Engineer: The target is ribonuclease P protein component 1 from Candidatus Micrarchaeota.

Target sequence: MLHELIGLYAKVIDCKDGSQIGIEGRVINETKNLLYLRHDSKTRKVVKKISKFRFSHDGDSFVVDGVEINFRPYERTEKALKFYKRRKLNK

Starting nanobody, numbered sequentially along its chain: QVQLVESGGGLVQPGRSLRLSCAASGYTISNFAAAWYRQAPGKQRELVASISSGGGTNYADSVKGRFTISRDNGKNTVYLQMNSLKPEDTAVYYCNVLEPDYWGQGTQVTVSS

In silico complex, binder last:
Amino acid sequence: MLHELIGLYAKVIDCKDGSQIGIEGRVINETKNLLYLRHDSKTRKVVKKISKFRFSHDGDSFVVDGVEINFRPYERTEKALKFYKRRKLNK
Amino acid sequence: QVQLVESGGGLVQPGRSLRLSCAASGYTISNFAAAWYRQAPGKQRELVASISSGGGTNYADSVKGRFTISRDNGKNTVYLQMNSLKPEDTAVYYCNVLEPDYWGQGTQVTVSS
């Protein structure tokens, strides 16, 4: 669901905070500034604005700079859809 | 084609040093983060060190102060300097770039007298 990041699989593919690089999991919660990723019964918080993510769903994936999703979940509908379509077309 | 070629592994005595190299071809390794992982026999693969595109680093607790990850963008290469090696560091070491998610074939490091 493009307007809803919850349920997508995410991986931190780059981050200014090196300790967050490689954190991955299913997005189970989101705030304006954070994604909560669950993997192997652990939940990890990742700071959006300093990270780059690969999101995956049903064999599709796209790369997102975290600053471009640094907004509240329900504000995201228009921006996330535009983001996803632009990423797919560039493939 | 993206290829990652690790080198620098080998058999060394405890207390000695090795420097692993991961040379990338067919892609620019500095665009995203890179990492070194290791896997000892009978154990799960574990993160050893990571480096962000901007140079920020992170280390597993078991290697802090002894290992240093670095990158030379001009040579499209990531390094792992391993000092004060211990028998517990014995493992196959893998280079990973996180996007696209590629892995090298691994290089064996054995620390034994």

Analyst: Every structure and outcome here is a computed prediction, with nothing measured by experiment.

Engineer: What's the binding outcome of N31G and N58G together?

Analyst: A predicted improvement, so this mutant becomes the working design. In CDR1, Asn31 grazes the target's Asp14 and Lys52, while glycine grazes only Asp14. In CDR2, Asn58 rests against the target's Gly18 and Ser19, which glycine hardly reaches. The binder's Phe32 also loses its packing against target Ile13, Lys52 and Val63. These losses don't explain the gain, and the pair alone can't show which mutation is responsible.

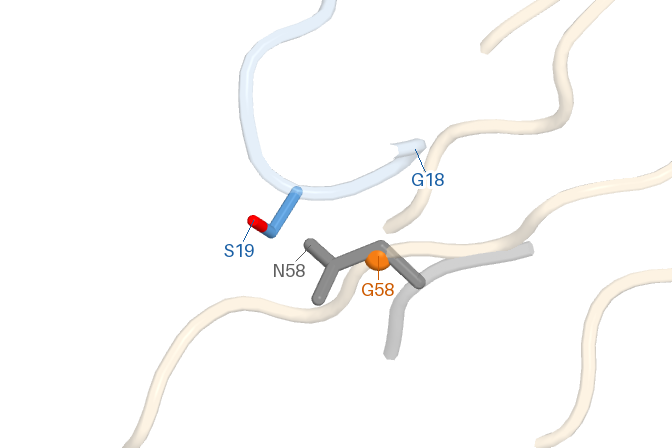
N58G, with the old side chain in gray, the new residue in orange, and target Gly18 and Ser19 in blue. Only one of the repeated predictions is pictured each time, with dashes for its possible hydrogen bonds; some don't hold up in repeat predictions, and the text doesn't count them.

Engineer: True or false: compared with the working design, S50D changes binding very little.

Analyst: False; predicted binding deteriorates sharply. Ser50, in CDR2, hydrogen-bonds to the backbone of the target's Gly18 and lies against its Ile21. The aspartate mutant can't be placed reliably, so I can only infer that a larger, charged group suits this partly nonpolar spot poorly.

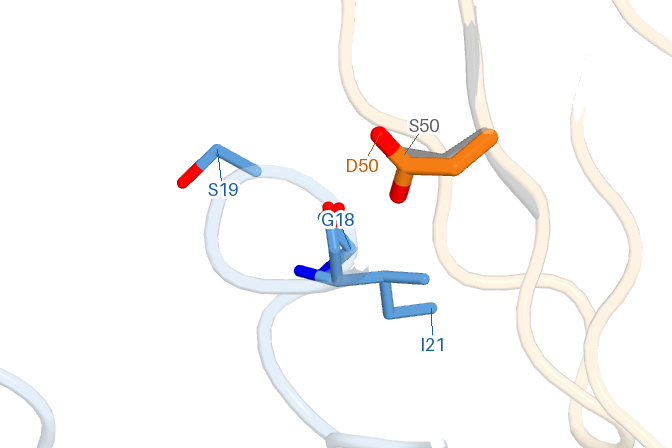
S50D laid onto the earlier design's pose, near target Gly18, Ser19 and Ile21.

Engineer: What's the likely effect of S53Y with L98P?

Analyst: Likely a large loss in binding. Ser53, in CDR2, hydrogen-bonds to target Asp14. Leu98, in CDR3, nestles against target Ile13 and Ile21 and makes a backbone hydrogen bond to target Arg54. The mutant has no trustworthy pose, and either mutation could be to blame.

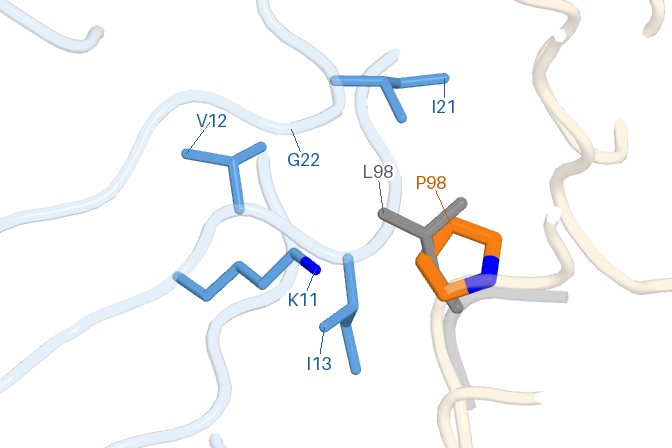
L98P beside target Lys11, Ile13 and Ile21.

Engineer: Does L98E improve binding, or is it a liability?

Analyst: It's predicted to be a serious liability. Glutamate keeps the contacts with target Ile13 and Arg54 and adds a salt bridge to Lys11, but loses Ile21. The binder's Glu99 also moves its salt bridge from target Arg54 to Lys52. A carboxylate is probably a poor replacement for leucine's nonpolar tip beside the isoleucines.

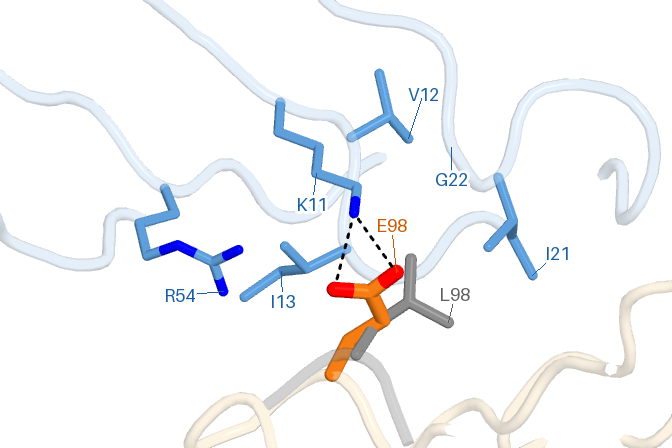
L98E with target Lys11, Ile13, Ile21 and Arg54.

Engineer: Suppose E99M and D101S are introduced. What happens to binding?

Analyst: It's expected to weaken greatly. Both acidic CDR3 residues form salt bridges with the target's Arg54, and both bridges disappear. Met99 still meets target Ile13 and adds Val63, while Ser101 only skims Arg54. Lost charge pairing is a plausible cause, though the mutations' shares can't be separated.

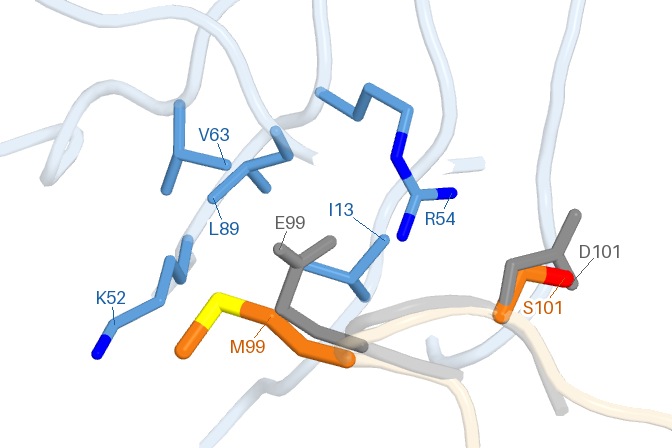
E99M and D101S near target Ile13, Lys52, Arg54 and Val63.

Engineer: Give me a call on G58N: keep, cut, or indifferent?

Analyst: Cut; modelled binding worsens greatly. This restores the original asparagine while retaining Gly31, so Gly58 matters in this background. Glycine makes little contact with target Gly18 and Ser19, and the mutant has no dependable pose. Its advantage may lie in leaving room or allowing a backbone shape that suits that loop.

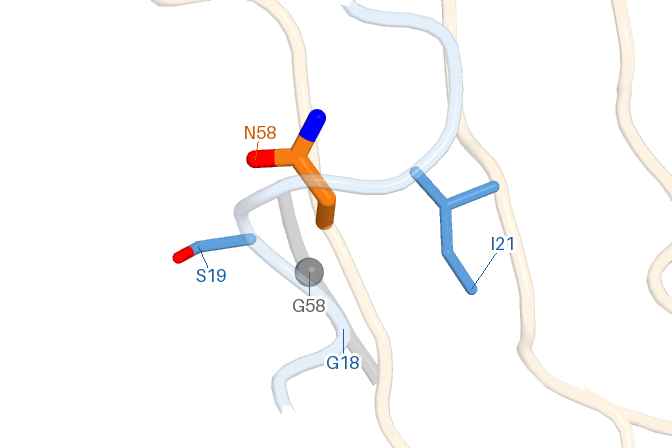
G58N next to target Gly18, Ser19 and Ile21.

Engineer: What's the binding outcome of E99V?

Analyst: A large predicted reduction. Valine preserves this CDR3 position's contact with target Ile13 but cannot form the salt bridge to Arg54. With only one residue changed, this suggests that nonpolar contact is not enough here and the negative charge matters.

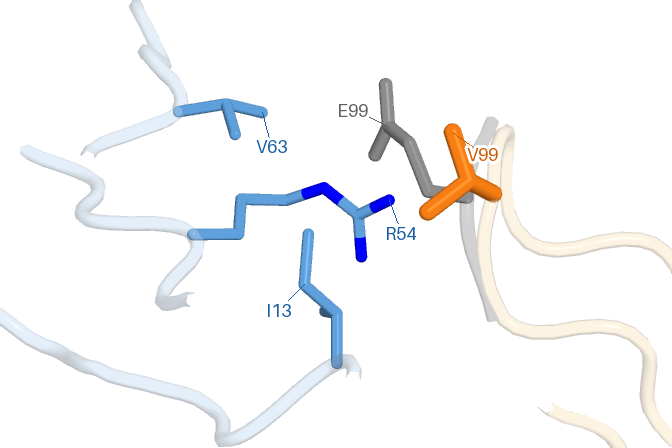
E99V among target Ile13, Arg54 and Val63.

Engineer: True or false: L98K makes very little difference to binding.

Analyst: True, as modelled, and the working design keeps leucine. Lysine retains the packing against target Ile13 and Ile21 and the backbone bond to Arg54, presumably because its long hydrocarbon stem can stand in for leucine. The binder's Pro100 gains a backbone bond to Arg54. Its Glu99 again switches from target Arg54 to Lys52, so that switch alone is unlikely to explain the L98E loss.

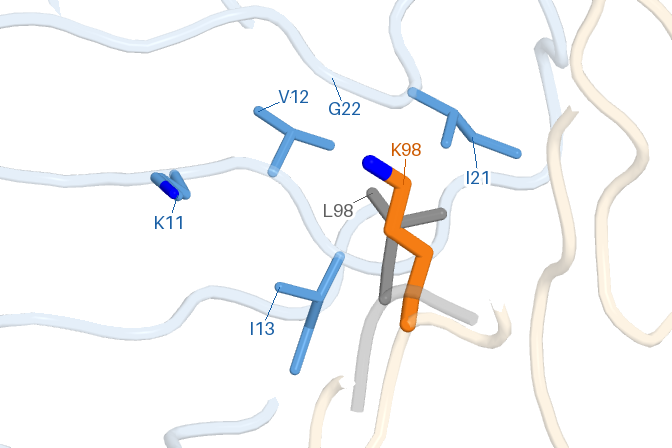
L98K alongside target Lys11, Ile13 and Ile21.

Engineer: What's the likely effect of L98Y?

Analyst: A loss in predicted binding. Tyrosine keeps leucine's contacts and also reaches target Lys11 and Gly22. The binder's Glu99 trades target Arg54 for Lys52 and picks up Val63. The added contacts don't account for the loss; perhaps a rigid ring fits less comfortably than an aliphatic chain.

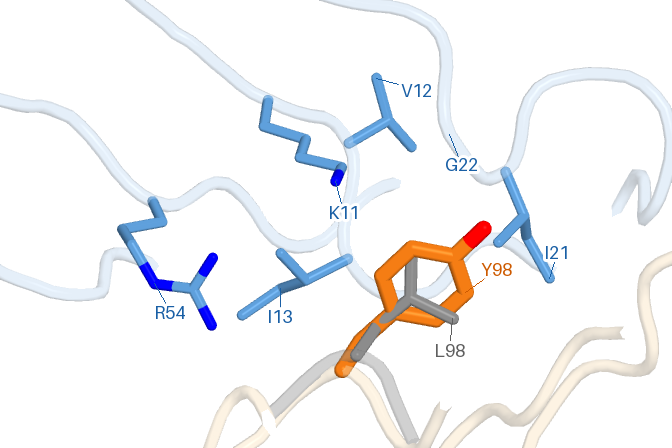
L98Y with target Lys11, Ile13, Ile21, Gly22 and Arg54.

Engineer: Does S52T help binding, or is it a liability?

Analyst: It's a liability in the prediction. Ser52, in CDR2, lightly brushes target Asp14, Cys15 and Ile21. Threonine sits more closely against Cys15 and Ile21 but loses touch with Asp14. Its extra methyl group may crowd the site, although the contacts don't settle that.

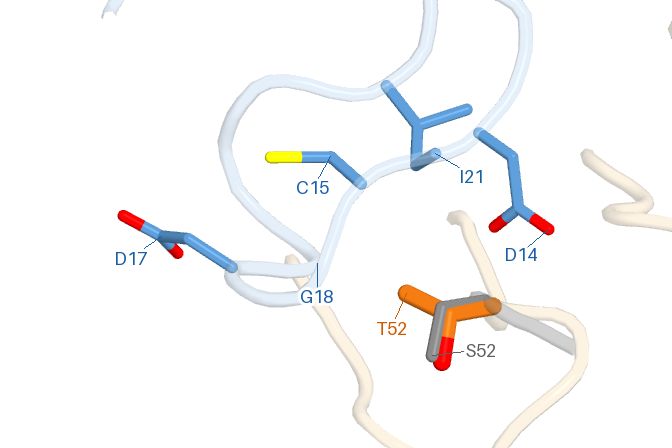
S52T near target Asp14, Cys15 and Ile21.

Engineer: Suppose G56S goes into the binder. What happens?

Analyst: Binding is expected to improve, and Ser56 joins the working design. Glycine at this CDR2 position scarcely meets target Lys16 and Gly18, whereas serine hydrogen-bonds to the backbone of both. A small hydroxyl seems well suited to anchoring that loop while adding little bulk.

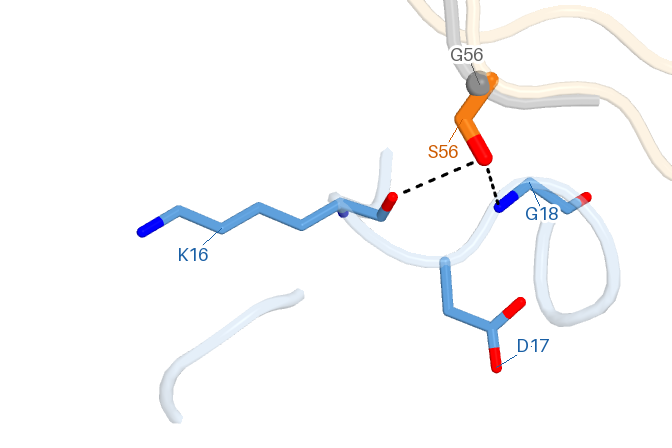
G56S beside target Lys16, Asp17 and Gly18.

Engineer: Your call on T57R: keep, cut, or indifferent?

Analyst: Indifferent; computed binding is flat, so Thr57 stays. Either residue makes only glancing contact with target Gly18 and Ser19. This CDR2 side chain probably contributes little to the interface, which would explain why it tolerates a change in both size and charge.

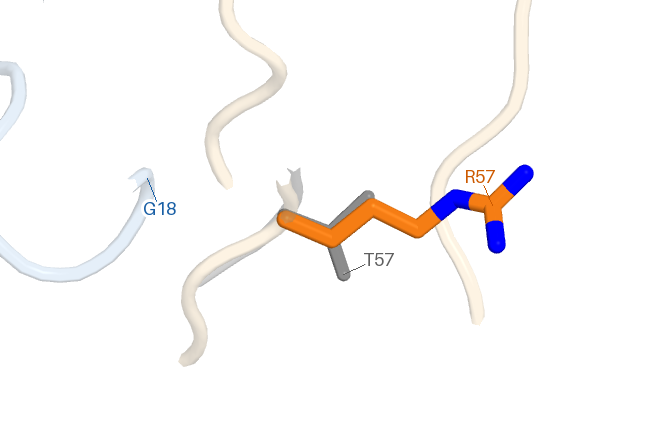
T57R near target Gly18.

Engineer: What's the binding outcome of L98W?

Analyst: A steep predicted reduction. Like tyrosine, tryptophan retains leucine's contacts and extends to target Lys11 and Gly22. However, the binder's framework Tyr37 loses its hydrogen bond to Lys11, and its Asp101 no longer lies against target Arg54. The bulky ring appears to gain contact at its neighbours' expense.

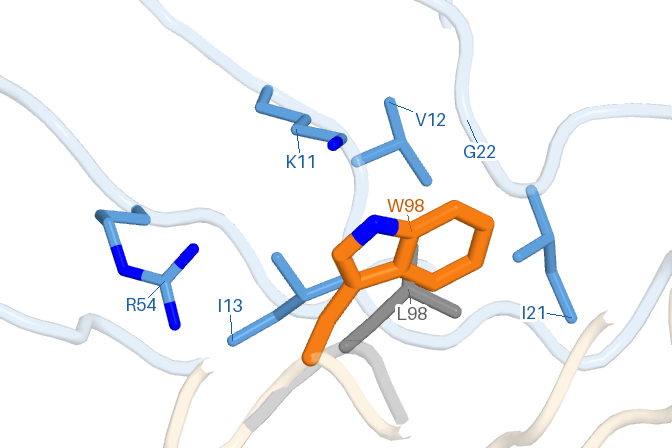
L98W among target Lys11, Ile13, Ile21, Gly22 and Arg54.

Engineer: True or false: with Ser56 now in the working design, S50D changes binding very little.

Analyst: False; modelled binding again falls sharply. No reliable pose emerges to show what replaces serine's contacts with target Gly18 and Ile21. The extra anchoring nearby apparently does not make aspartate acceptable.

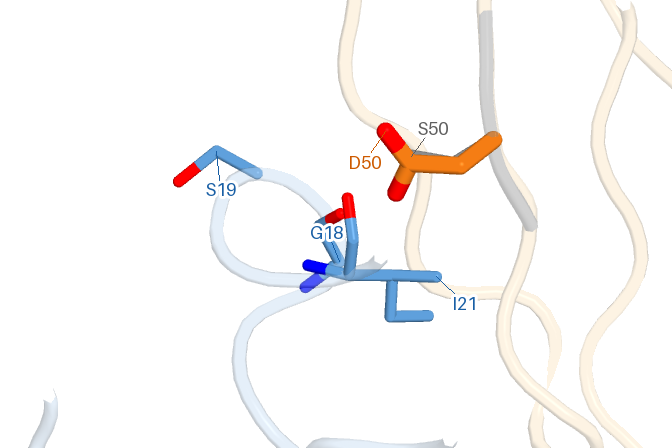
S50D overlaid on the pose of the earlier Ser56 design, with target Gly18, Ser19 and Ile21.

Engineer: What's the likely effect of S50N?

Analyst: A large loss in binding is predicted. Asparagine still touches target Ile21 but loses the hydrogen bond to the Gly18 backbone. The binder's Tyr37 and Asp101 also lose their respective contacts with target Lys11 and Arg54. Since asparagine is neutral, charge can't be the whole story at this position; serine's small size and hydroxyl placement probably matter.

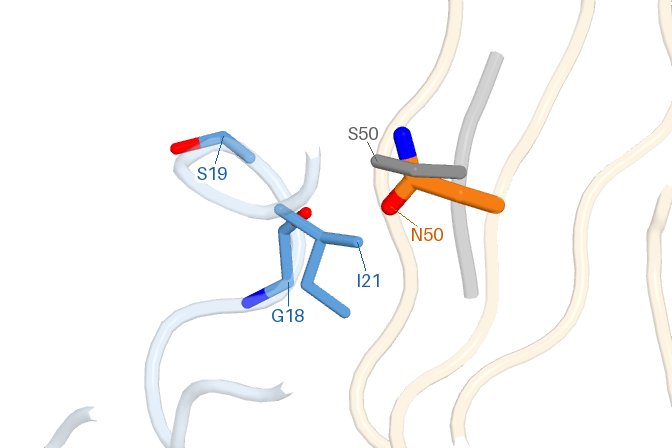
S50N next to target Gly18, Ser19 and Ile21.

Engineer: Does S53H improve binding, or is it a liability?

Analyst: Neither; it's predicted to be neutral, and Ser53 stays. Serine hydrogen-bonds to target Asp14 through both backbone and side chain. Histidine gives up the backbone bond but keeps a side-chain bond and leans against Asp14, which may compensate.

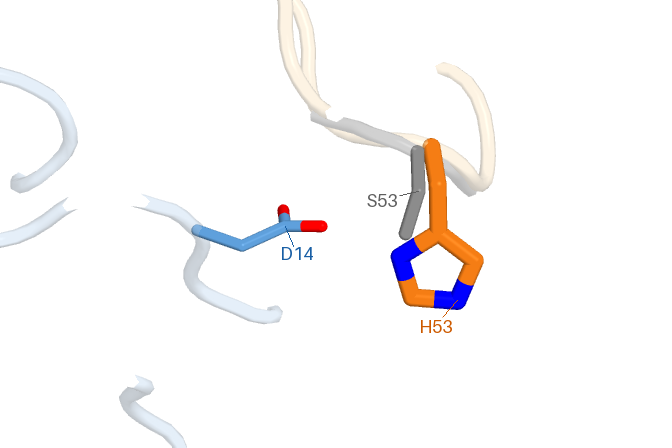
S53H with target Asp14.

Engineer: Suppose D101Y is introduced. What happens to binding?

Analyst: It's expected to weaken severely. In the current working design, CDR3's Asp101 rests against target Arg54 without a salt bridge. Tyrosine only grazes Arg54 and target Lys11, suggesting that the large ring cannot settle where aspartate does.

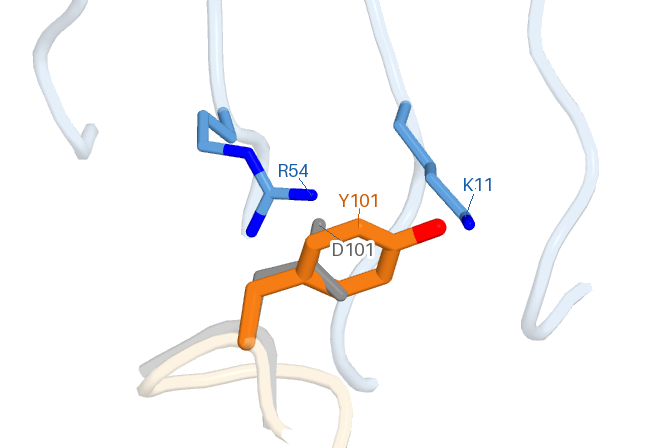
D101Y near target Lys11 and Arg54.

Engineer: Give me a call on S53Y by itself: keep, cut, or indifferent?

Analyst: Cut; predicted binding is far worse. Tyrosine keeps the backbone bond to target Asp14 and lies against it, but lacks the side-chain hydrogen bond that serine and histidine share. That bond therefore looks important. This mutation could also account for the earlier loss alongside L98P, leaving proline's own effect there unknown.

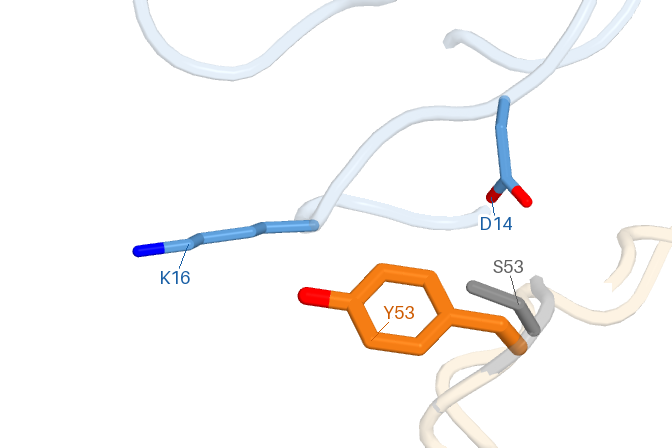
S53Y beside target Asp14 and Lys16.

Engineer: What's the binding outcome of D101P?

Analyst: A predicted improvement, and the working design takes it. Proline maintains the packing against target Arg54, while the binder's neighbouring Pro100 gains a backbone hydrogen bond to that arginine. Adjacent prolines may hold CDR3 in a favorable shape, and a negative charge appears unnecessary at this position.

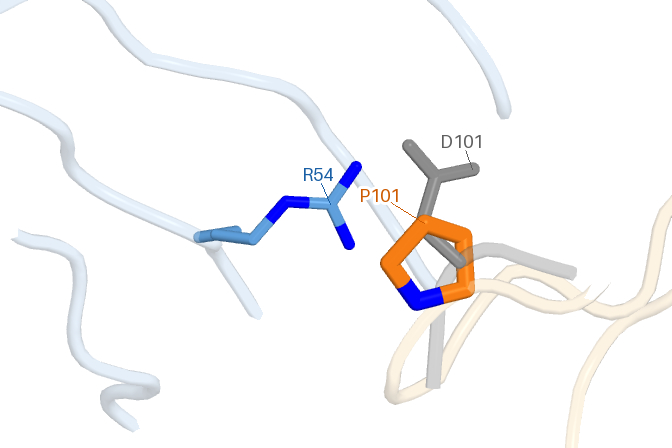
D101P with target Arg54.

Engineer: Which design is best overall?

Analyst: The one carrying N31G, G56S, N58G and D101P. Its predicted binding is far better than the starting nanobody's, and its interface is modelled with confidence.

Final sequence: QVQLVESGGGLVQPGRSLRLSCAASGYTISGFAAAWYRQAPGKQRELVASISSGGSTGYADSVKGRFTISRDNGKNTVYLQMNSLKPEDTAVYYCNVLEPPYWGQGTQVTVSS

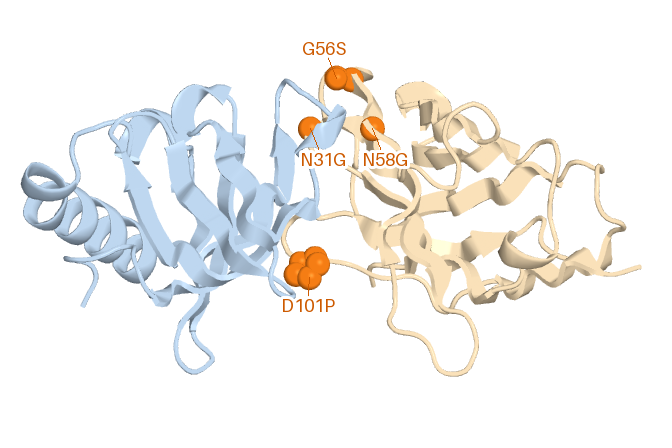
The whole final complex, with the target in pale blue, the binder in pale orange, and side chains that differ from the start as orange spheres.

Engineer: So what does this target want from a binder?

Analyst: In CDR2, the predictions favor small residues facing the target's stretch from Asp14 to Ser19. The binder's Ser50 and Ser56 hydrogen-bond to the target backbone, position 53 wants a side chain that can bond to target Asp14, such as serine or histidine, and glycine is preferred to asparagine at 58.

In CDR3, they favor an aliphatic chain at 98, leucine or the stem of lysine, across target Ile13 and Ile21. They also favor glutamate at 99, pairing with target Lys52 or Arg54, and proline at 101 against Arg54, with the binder's Pro100 backbone bonding to the same arginine. Framework Tyr37 adds a hydrogen bond to target Lys11.

They disfavor aspartate or asparagine at binder position 50, threonine at 52, tyrosine at 53 or 101, glutamate or large aromatic rings at 98, and valine in place of the charge at 99. On this surface, a larger side chain can touch more of the target and still lower predicted binding.